Side-chain replacements in a minibinder against a bacterial antirestriction protein

Target, a bacterial antirestriction protein: MTQATNTEMPLICSSVNDADRINILPRYAGRHFIQLESLIYNVMGEYSKDYDGGFWIMWELSNGAFYMAPGDKTETYPMSCAGNWYEGTMSADAAGIVACLVAFNRMAWHTREDRFTNLFYGLREWALEHPEAKEIFAAID

Starting minibinder: SLIERAREVFERFRRAPDDDPDIDEITEEFVDVLREVIDALDAASGGIQRAYRQRLREAIFAGMTDLLQ

Co-folded model of the target and the binder:
């Protein structure tokens, strides 16, 4: 028996093919798609001093949000936040979620566009179910 | 040429204000030319590994962010 309410359905996370990213990212970020992606990588560099680039995977969420995370799932990242005294180590996926939550929040303040607030809360919903939720929320506090 | 068209499309995108009534069409045209440029660089490299293609996008985006601020 299927019951179709978004608040009662499990969130689904699906990877995005690399070739499709350039077409999909503007759907989430509009004209700001370049600024958003660049900010995500810059936030990662701010939060993880050893970060030196690499391949990221883009993930779409069934609630209308997305995120990106470093693609090597075997890597962990030391994370520190100047603004809230957080220090810890995260999986690649958790670190990506932190970088995106911070970037979405900054874009919301910068642009005043509801789309970035909606992305923030959509990704936050996914983060609450994450095995590393405590670390993620400590880092973005 | 692709380079000349890319420059023209990028300039139109860069100059457009956020509330331009055509902003979605301008953005779409820019996305199209950006994809063409990335594909051309990918082909010239003899087929790009996944990570290299992303680094190309990162470099282009970083340069563009400086211009859009």
């Amino acid at each position: 028996m299927t019951q179709a309410t978004n608040t009662e359905m499990p969130l689904i996370c699906s990877s995005v093919n690399d070739a499709d990213r350039i077409n999909i990212l503007p759907r989430y970020a509009g004209r700001h798609f370049i600024q958003l992606e660049s900010l995500i990588y810059n936030v990662m560099g701010e939060y993880s001093k050893d970060y030196d680039g690499g391949f990221w995977i883009m993930w779409e969420l069934s609630n209308g949000a997305f995120y990106m995370a470093p693609g090597d799932k075997t890597e962990t990242y030391p994370m520190s936040c100047a603004g809230n005294w957080y220090e810890g180590t995260m999986s690649a996926d958790a670190a990506g979620i932190v970088a995106c939550l911070v970037a979405f929040n900054r874009m919301a303040w910068h642009t005043r566009e509801d789309r970035f607030t909606n992305l923030f809360y959509g990704l936050r919903e996914w983060a609450l179910e994450h095995p590393e939720a405590k670390e993620i929320f400590a880092a973005i506090d | 040429s692709l380079i000349e068209r890319a420059r023209e499309v990028f300039e139109r995108f860069r100059r457009a204000p956020d509330d331009d009534p055509d902003i979605d069409e301008i953005t779409e045209e820019f996305v199209d030319v950006l994809r063409e440029v990335i594909d051309a660089l990918d082909a010239a490299s003899g087929g790009i590994q996944r990570a290299y293609r992303q680094r190309l996008r990162e470099a282009i985006f970083a340069g563009m962010t400086d211009l859009l601020q």

Nothing here is measured: every structure and every outcome is a computed prediction.

1. What happens to binding if we go with E58D? It is predicted to stay roughly unchanged. In the binder's third helix, E58 rests against target Y41. The shorter aspartate loses that contact and puts its negative charge near target E37, while binder L34 leaves target I22. These changes appear to cost little, and the starting design remains the parent, the best design so far.

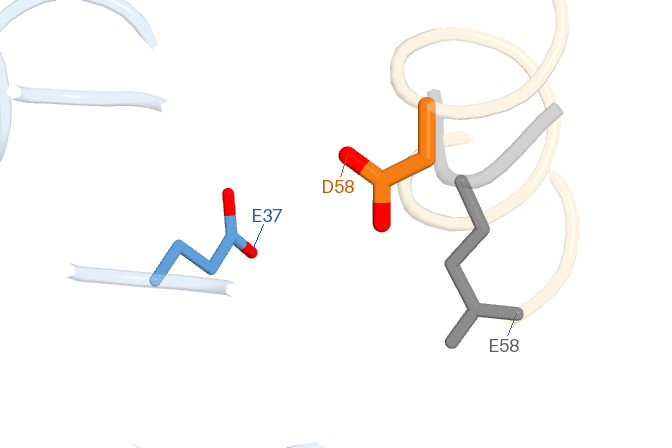
E58D near target E37, with the old binder laid onto the new pose, the old side chain gray, the new one orange and the target blue. These views use one predicted model apiece and draw its polar contacts as dashes; the text follows the consensus of the predictions, so the two can differ.

2. Is the F30L variant a better binder than the parent? No, they are predicted to be on par. F30, in the binder's second helix, lies against target F33 and I34. Leucine keeps only F33, and a few contacts shift elsewhere. A smaller hydrophobic side chain seems adequate here, but the replacement is not carried forward.

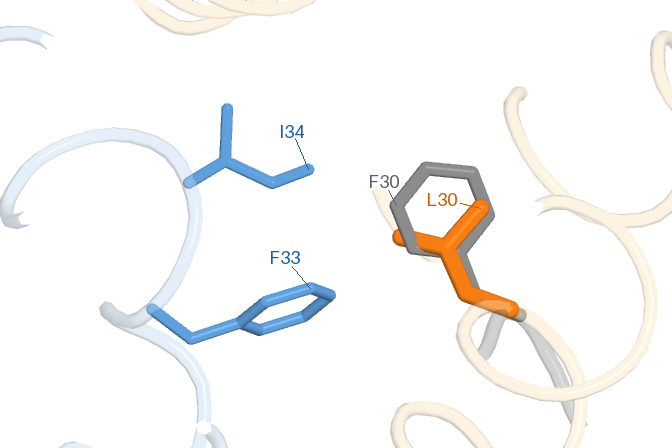
F30L beside target F33 and I34.

3. Would D18A tighten or loosen the grip on the target? Loosen it greatly, the prediction says. Binder D18 sits in a loop and forms a salt bridge with target R31, despite lying near the similarly charged target E113. With alanine, the binder cannot be placed reliably on the target. R31 probably needs a polar partner here, which a methyl group cannot supply.

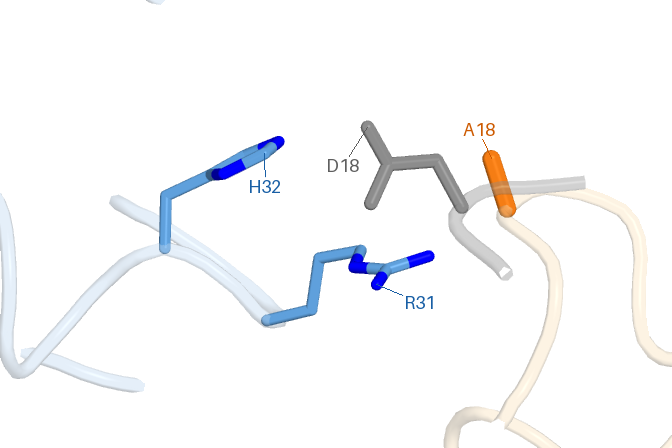
D18A with target R31 and H32.

4. What does D18Q do to binding? Predicted binding gets much weaker, and no dependable complex emerges. Glutamine can form hydrogen bonds, but it is neutral and longer than the aspartate that pairs with target R31. Polarity alone seems insufficient in this binder loop, and reach may matter too.

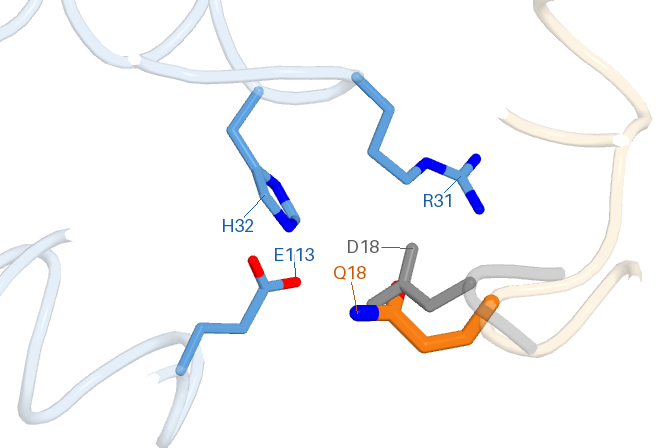
D18Q with target R31, H32 and E113.

5. Does V31M make a better binder than the parent? No, it is predicted to make a far poorer one. V31, in the binder's second helix, nestles against target I22, P26 and F33. Methionine is also hydrophobic, yet it leaves the binding arrangement uncertain. Its longer chain may not fit where compact valine does.

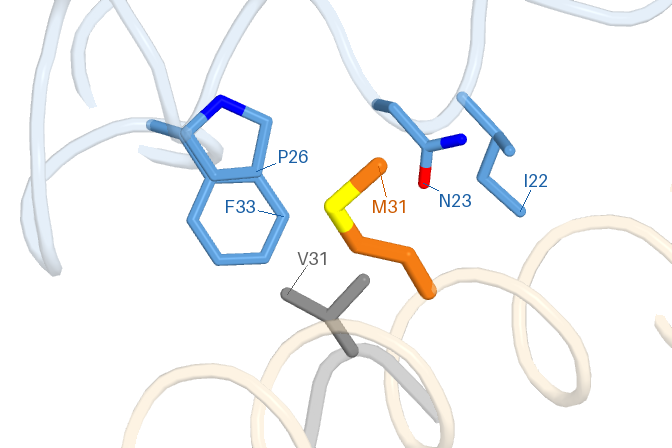
V31M among target I22, N23, P26 and F33.

6. Would E58R strengthen or weaken the hold? It is predicted to strengthen it. Arginine keeps the third helix's contact with target Y41 and adds one with target E37, although binder V31 loses touch with target I22. Removing a negative charge near the acidic E37 plausibly helps, and the added contact may contribute. This variant becomes the parent.

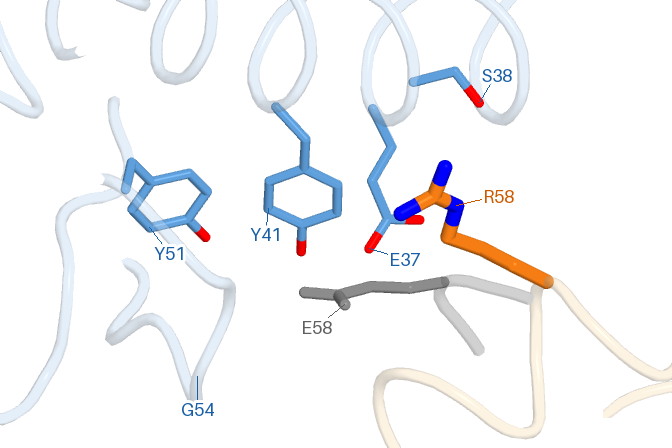
E58R with target E37, S38, Y41, Y51 and G54.

7. What happens to binding with R57L? Very little is predicted to change. R57, in the binder's third helix, forms a salt bridge with target E37 but also sits near the positive target R21. Leucine gives up both and only grazes target I22, which binder V31 now reaches again. Losing an attraction and a repulsion together may even out. The parent keeps R57.

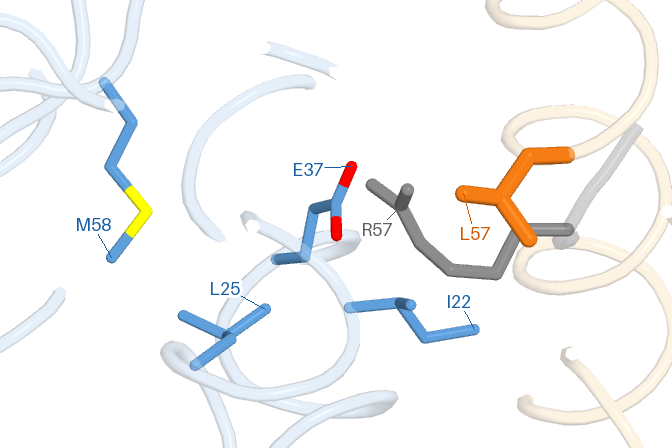
R57L with target I22, L25, E37 and M58.

8. Is the R50Y version a better binder than the parent? No, it is modelled as much poorer. R50, in the binder's third helix, leans on target D18 and F55. Tyrosine keeps only the first contact, and binder Q54 loses its hydrogen bonds to the backbone of target G54 and W56. The rigid ring may fit badly enough to disturb that neighbouring network.

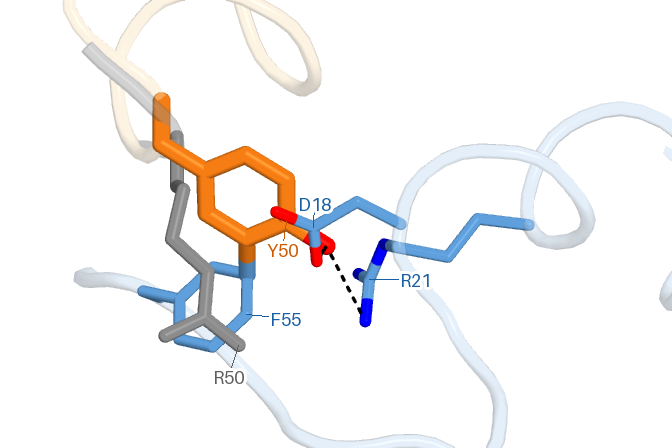
R50Y near target D18, R21 and F55.

9. Would F30Q tighten or loosen the grip? It is expected to loosen it sharply. Binder F30 covers the hydrophobic target residues F33 and I34, and with glutamine no trustworthy placement is found. Since leucine is tolerated, the likely problem is a polar amide facing an oily surface, more than the loss of the ring.

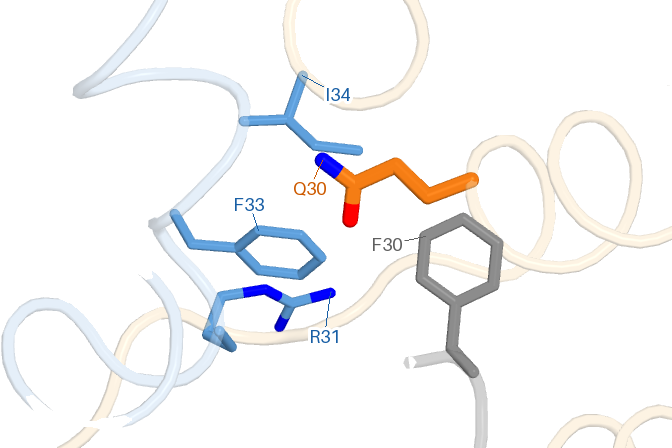
F30Q, with the variant laid onto the earlier design's pose, beside target R31, F33 and I34.

10. How does binding respond to A51V? It is predicted to improve greatly. A51, in the binder's third helix, only brushes target F55. Valine settles against both G54 and F55 in that target loop, with no contacts changing elsewhere. Its branched side chain probably fills a gap that alanine leaves open. The new parent carries A51V+E58R.

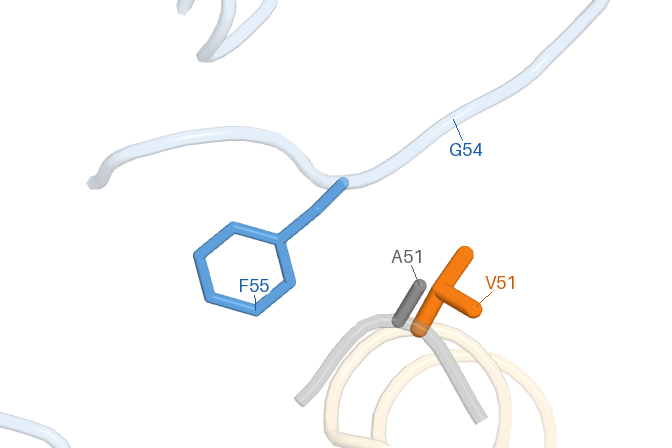
A51V next to target G54 and F55.

11. Does the R57Q variant bind better than the parent? No, it is predicted to bind far worse. Binder R57 now lies along target I22 and pairs with target E37. Glutamine loses the salt bridge and scarcely reaches I22. Binder R58 also leaves E37, and binder L34 trades target F33 for I22. Leucine is tolerated without the salt bridge, though in an earlier parent, so this position may need either a positive charge or hydrophobic character.

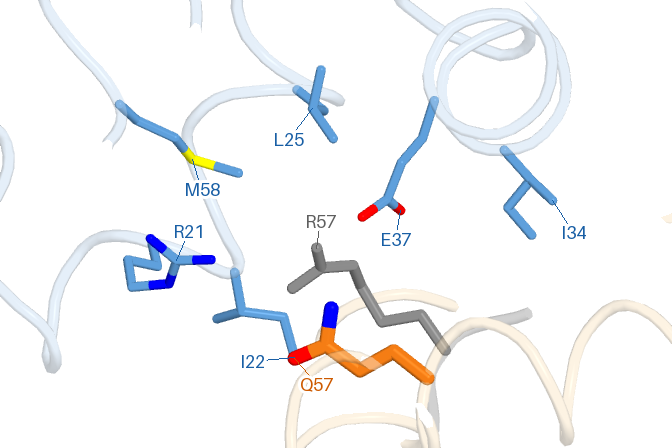
R57Q among target R21, I22, L25, I34, E37 and M58.

12. Would I23R firm up or slacken the hold? Slacken it severely, by the prediction. I23, in the binder's second helix, rests against target R31, and the variant has no reliable bound arrangement. A reasonable inference is that arginine replaces a nonpolar support for R31 with a charge that repels it.

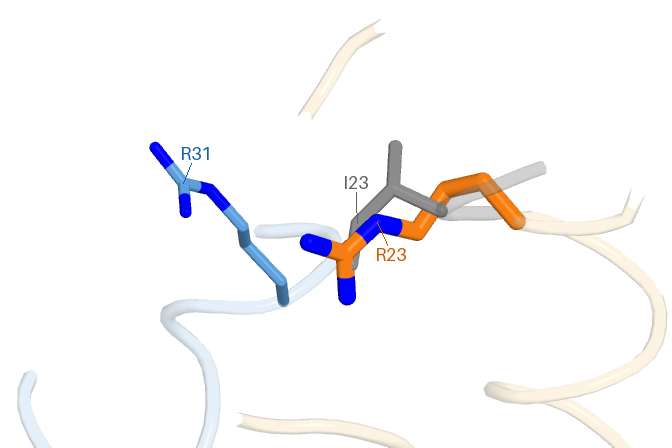
I23R beside target R31.

13. What happens to binding if we go with Q54R? Computed binding gets much weaker. From the binder's third helix, Q54 hydrogen-bonds to target R21 and Y41 and to the backbone of target G54 and W56, while touching target F55. Arginine keeps only a glancing contact with F55, and binder R58 loses target E37 and S38. The site seems to suit an amide that both donates and accepts hydrogen bonds, whereas arginine's longer side chain only donates.

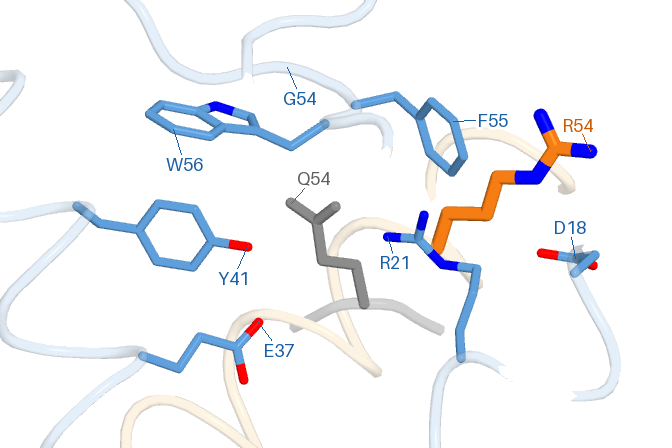
Q54R with target R21, E37, Y41, G54, F55 and W56.

14. Is the E36Q version a better binder than the parent? No, their predicted binding is about equal. At this position in the binder's second helix, neither side chain makes a lasting contact with the target. Neighbouring binder R35 loses its hydrogen bond to target N23, apparently at little cost. The parent keeps E36.

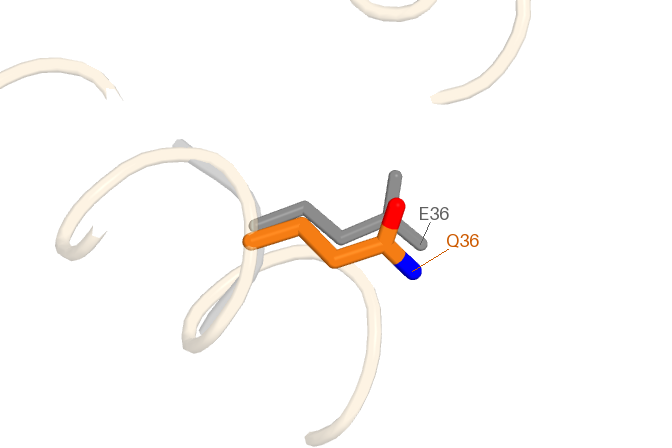
E36Q, with no target residue close enough to be drawn.

15. Would D18N tighten or loosen the grip? Likely neither, going by the prediction. In the binder's loop, asparagine exchanges the salt bridge with target R31 for a hydrogen bond and removes the like charge near target E113. Set beside the alanine and glutamine variants, this suggests that a polar group of aspartate's length matters more than its charge. The parent keeps D18.

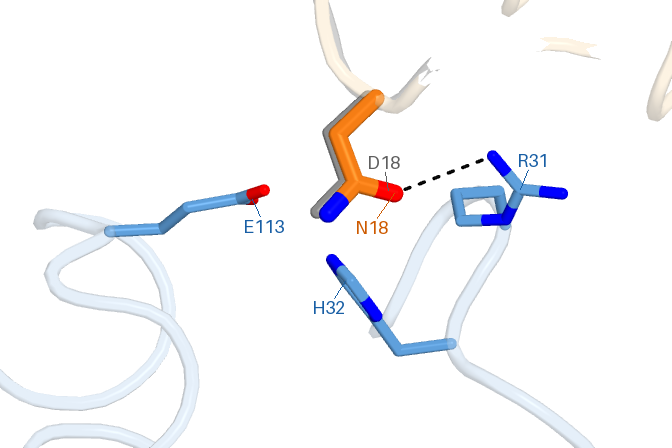
D18N with target R31, H32 and E113.

16. What does V31Y do to binding? It is predicted to weaken it greatly. Binder V31 sits against target P26 and F33, and with tyrosine the complex can no longer be modelled with confidence. As with methionine, the probable cause is too much bulk for a close-fitting spot.

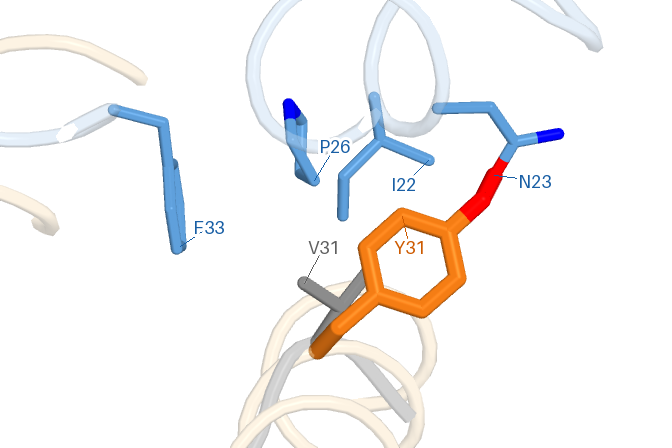
V31Y among target I22, N23, P26 and F33.

17. Does R58S give a better binder than the parent? No, the two are expected to be on par. Binder R58 stretches across target E37, S38 and Y41, whereas serine merely skims target I34 and S38. Those arginine contacts thus seem dispensable, at least with binder V51 present, and the earlier gain may owe more to removing glutamate's charge. R58 stays.

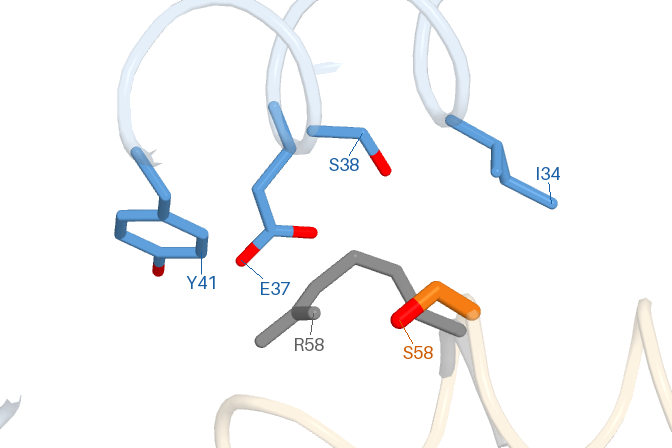
R58S with target I34, E37, S38 and Y41.

18. Would R50L strengthen or weaken the hold? It is predicted to weaken it. Binder R50 contacts target F55, and leucine keeps that contact while adding target D18, so the contacts alone do not explain the loss. Arginine's positive charge may be a better neighbour for that acidic residue, with which it forms a salt bridge in the starting design.

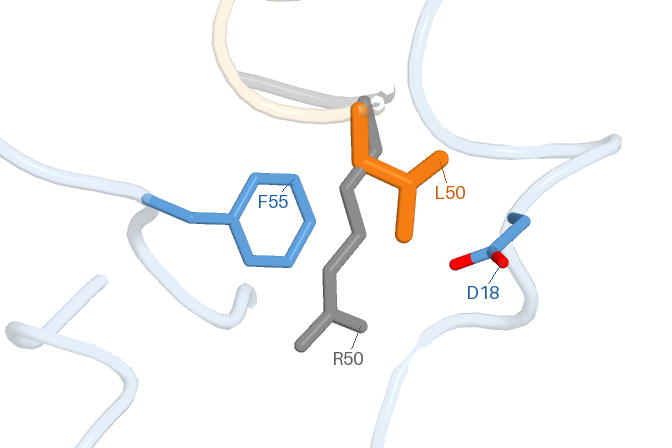
R50L near target D18 and F55.

19. What happens to binding with R50G? Predicted binding gets much weaker. Glycine gives up the contact with target F55 and hardly reaches target D18. Some contacts appear elsewhere, but binder V51 leaves target G54 and binder Q54 loses its hydrogen bond to target R21. Removing the side chain probably costs direct packing, and glycine's flexibility may also unsettle the third helix.

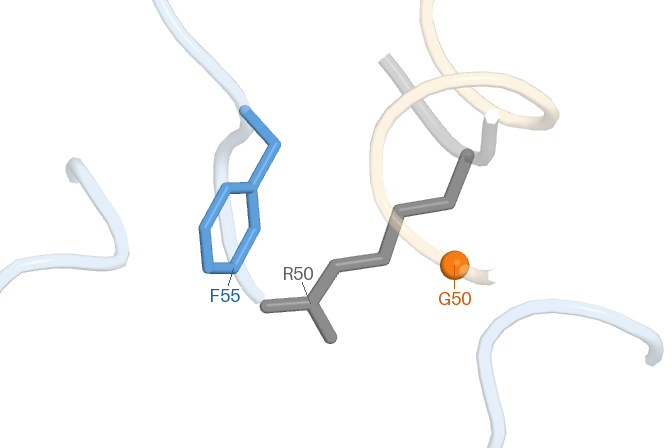
R50G beside target F55.

The best design overall is A51V+E58R, which has a confidently modelled interface and is predicted to bind far better than the start: SLIERAREVFERFRRAPDDDPDIDEITEEFVDVLREVIDALDAASGGIQRVYRQRLRRAIFAGMTDLLQ

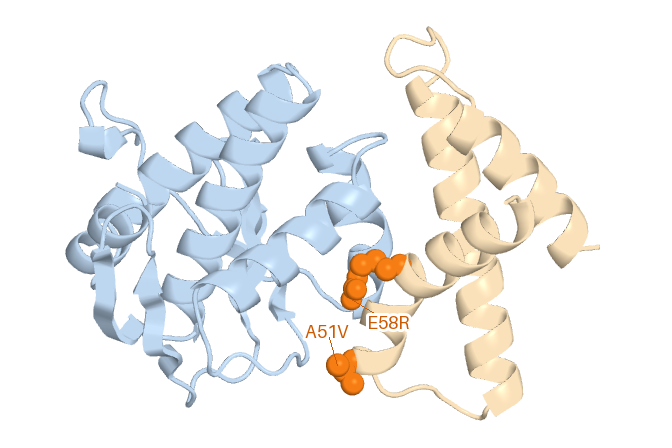
The whole final complex, with the target pale blue, the binder pale orange and the A51V+E58R side chains as orange spheres.

The predictions favor a binder that engages two regions of this target. Around target R31, they favor a short polar partner at binder position 18, aspartate or asparagine, supported by nonpolar I23. Against the neighbouring target patch of P26, F33 and I34, they favor a hydrophobic side chain at binder position 30, phenylalanine or leucine, and compact valine at 31.

At the target's G54 to W56 loop, they favor binder Q54 for its hydrogen bonds, V51 for close packing and R50 alongside target F55. Near target E37, binder position 57 accepts arginine or, in the one parent tested, leucine. Position 58 is predicted to do better with arginine than with glutamate, and about as well with serine.

On the binder, the predictions argue against alanine or glutamine at 18, arginine at 23 or 54, glutamine at 30 or 57, bulky side chains at 31, tyrosine, leucine or glycine at 50, and an acidic side chain at 58.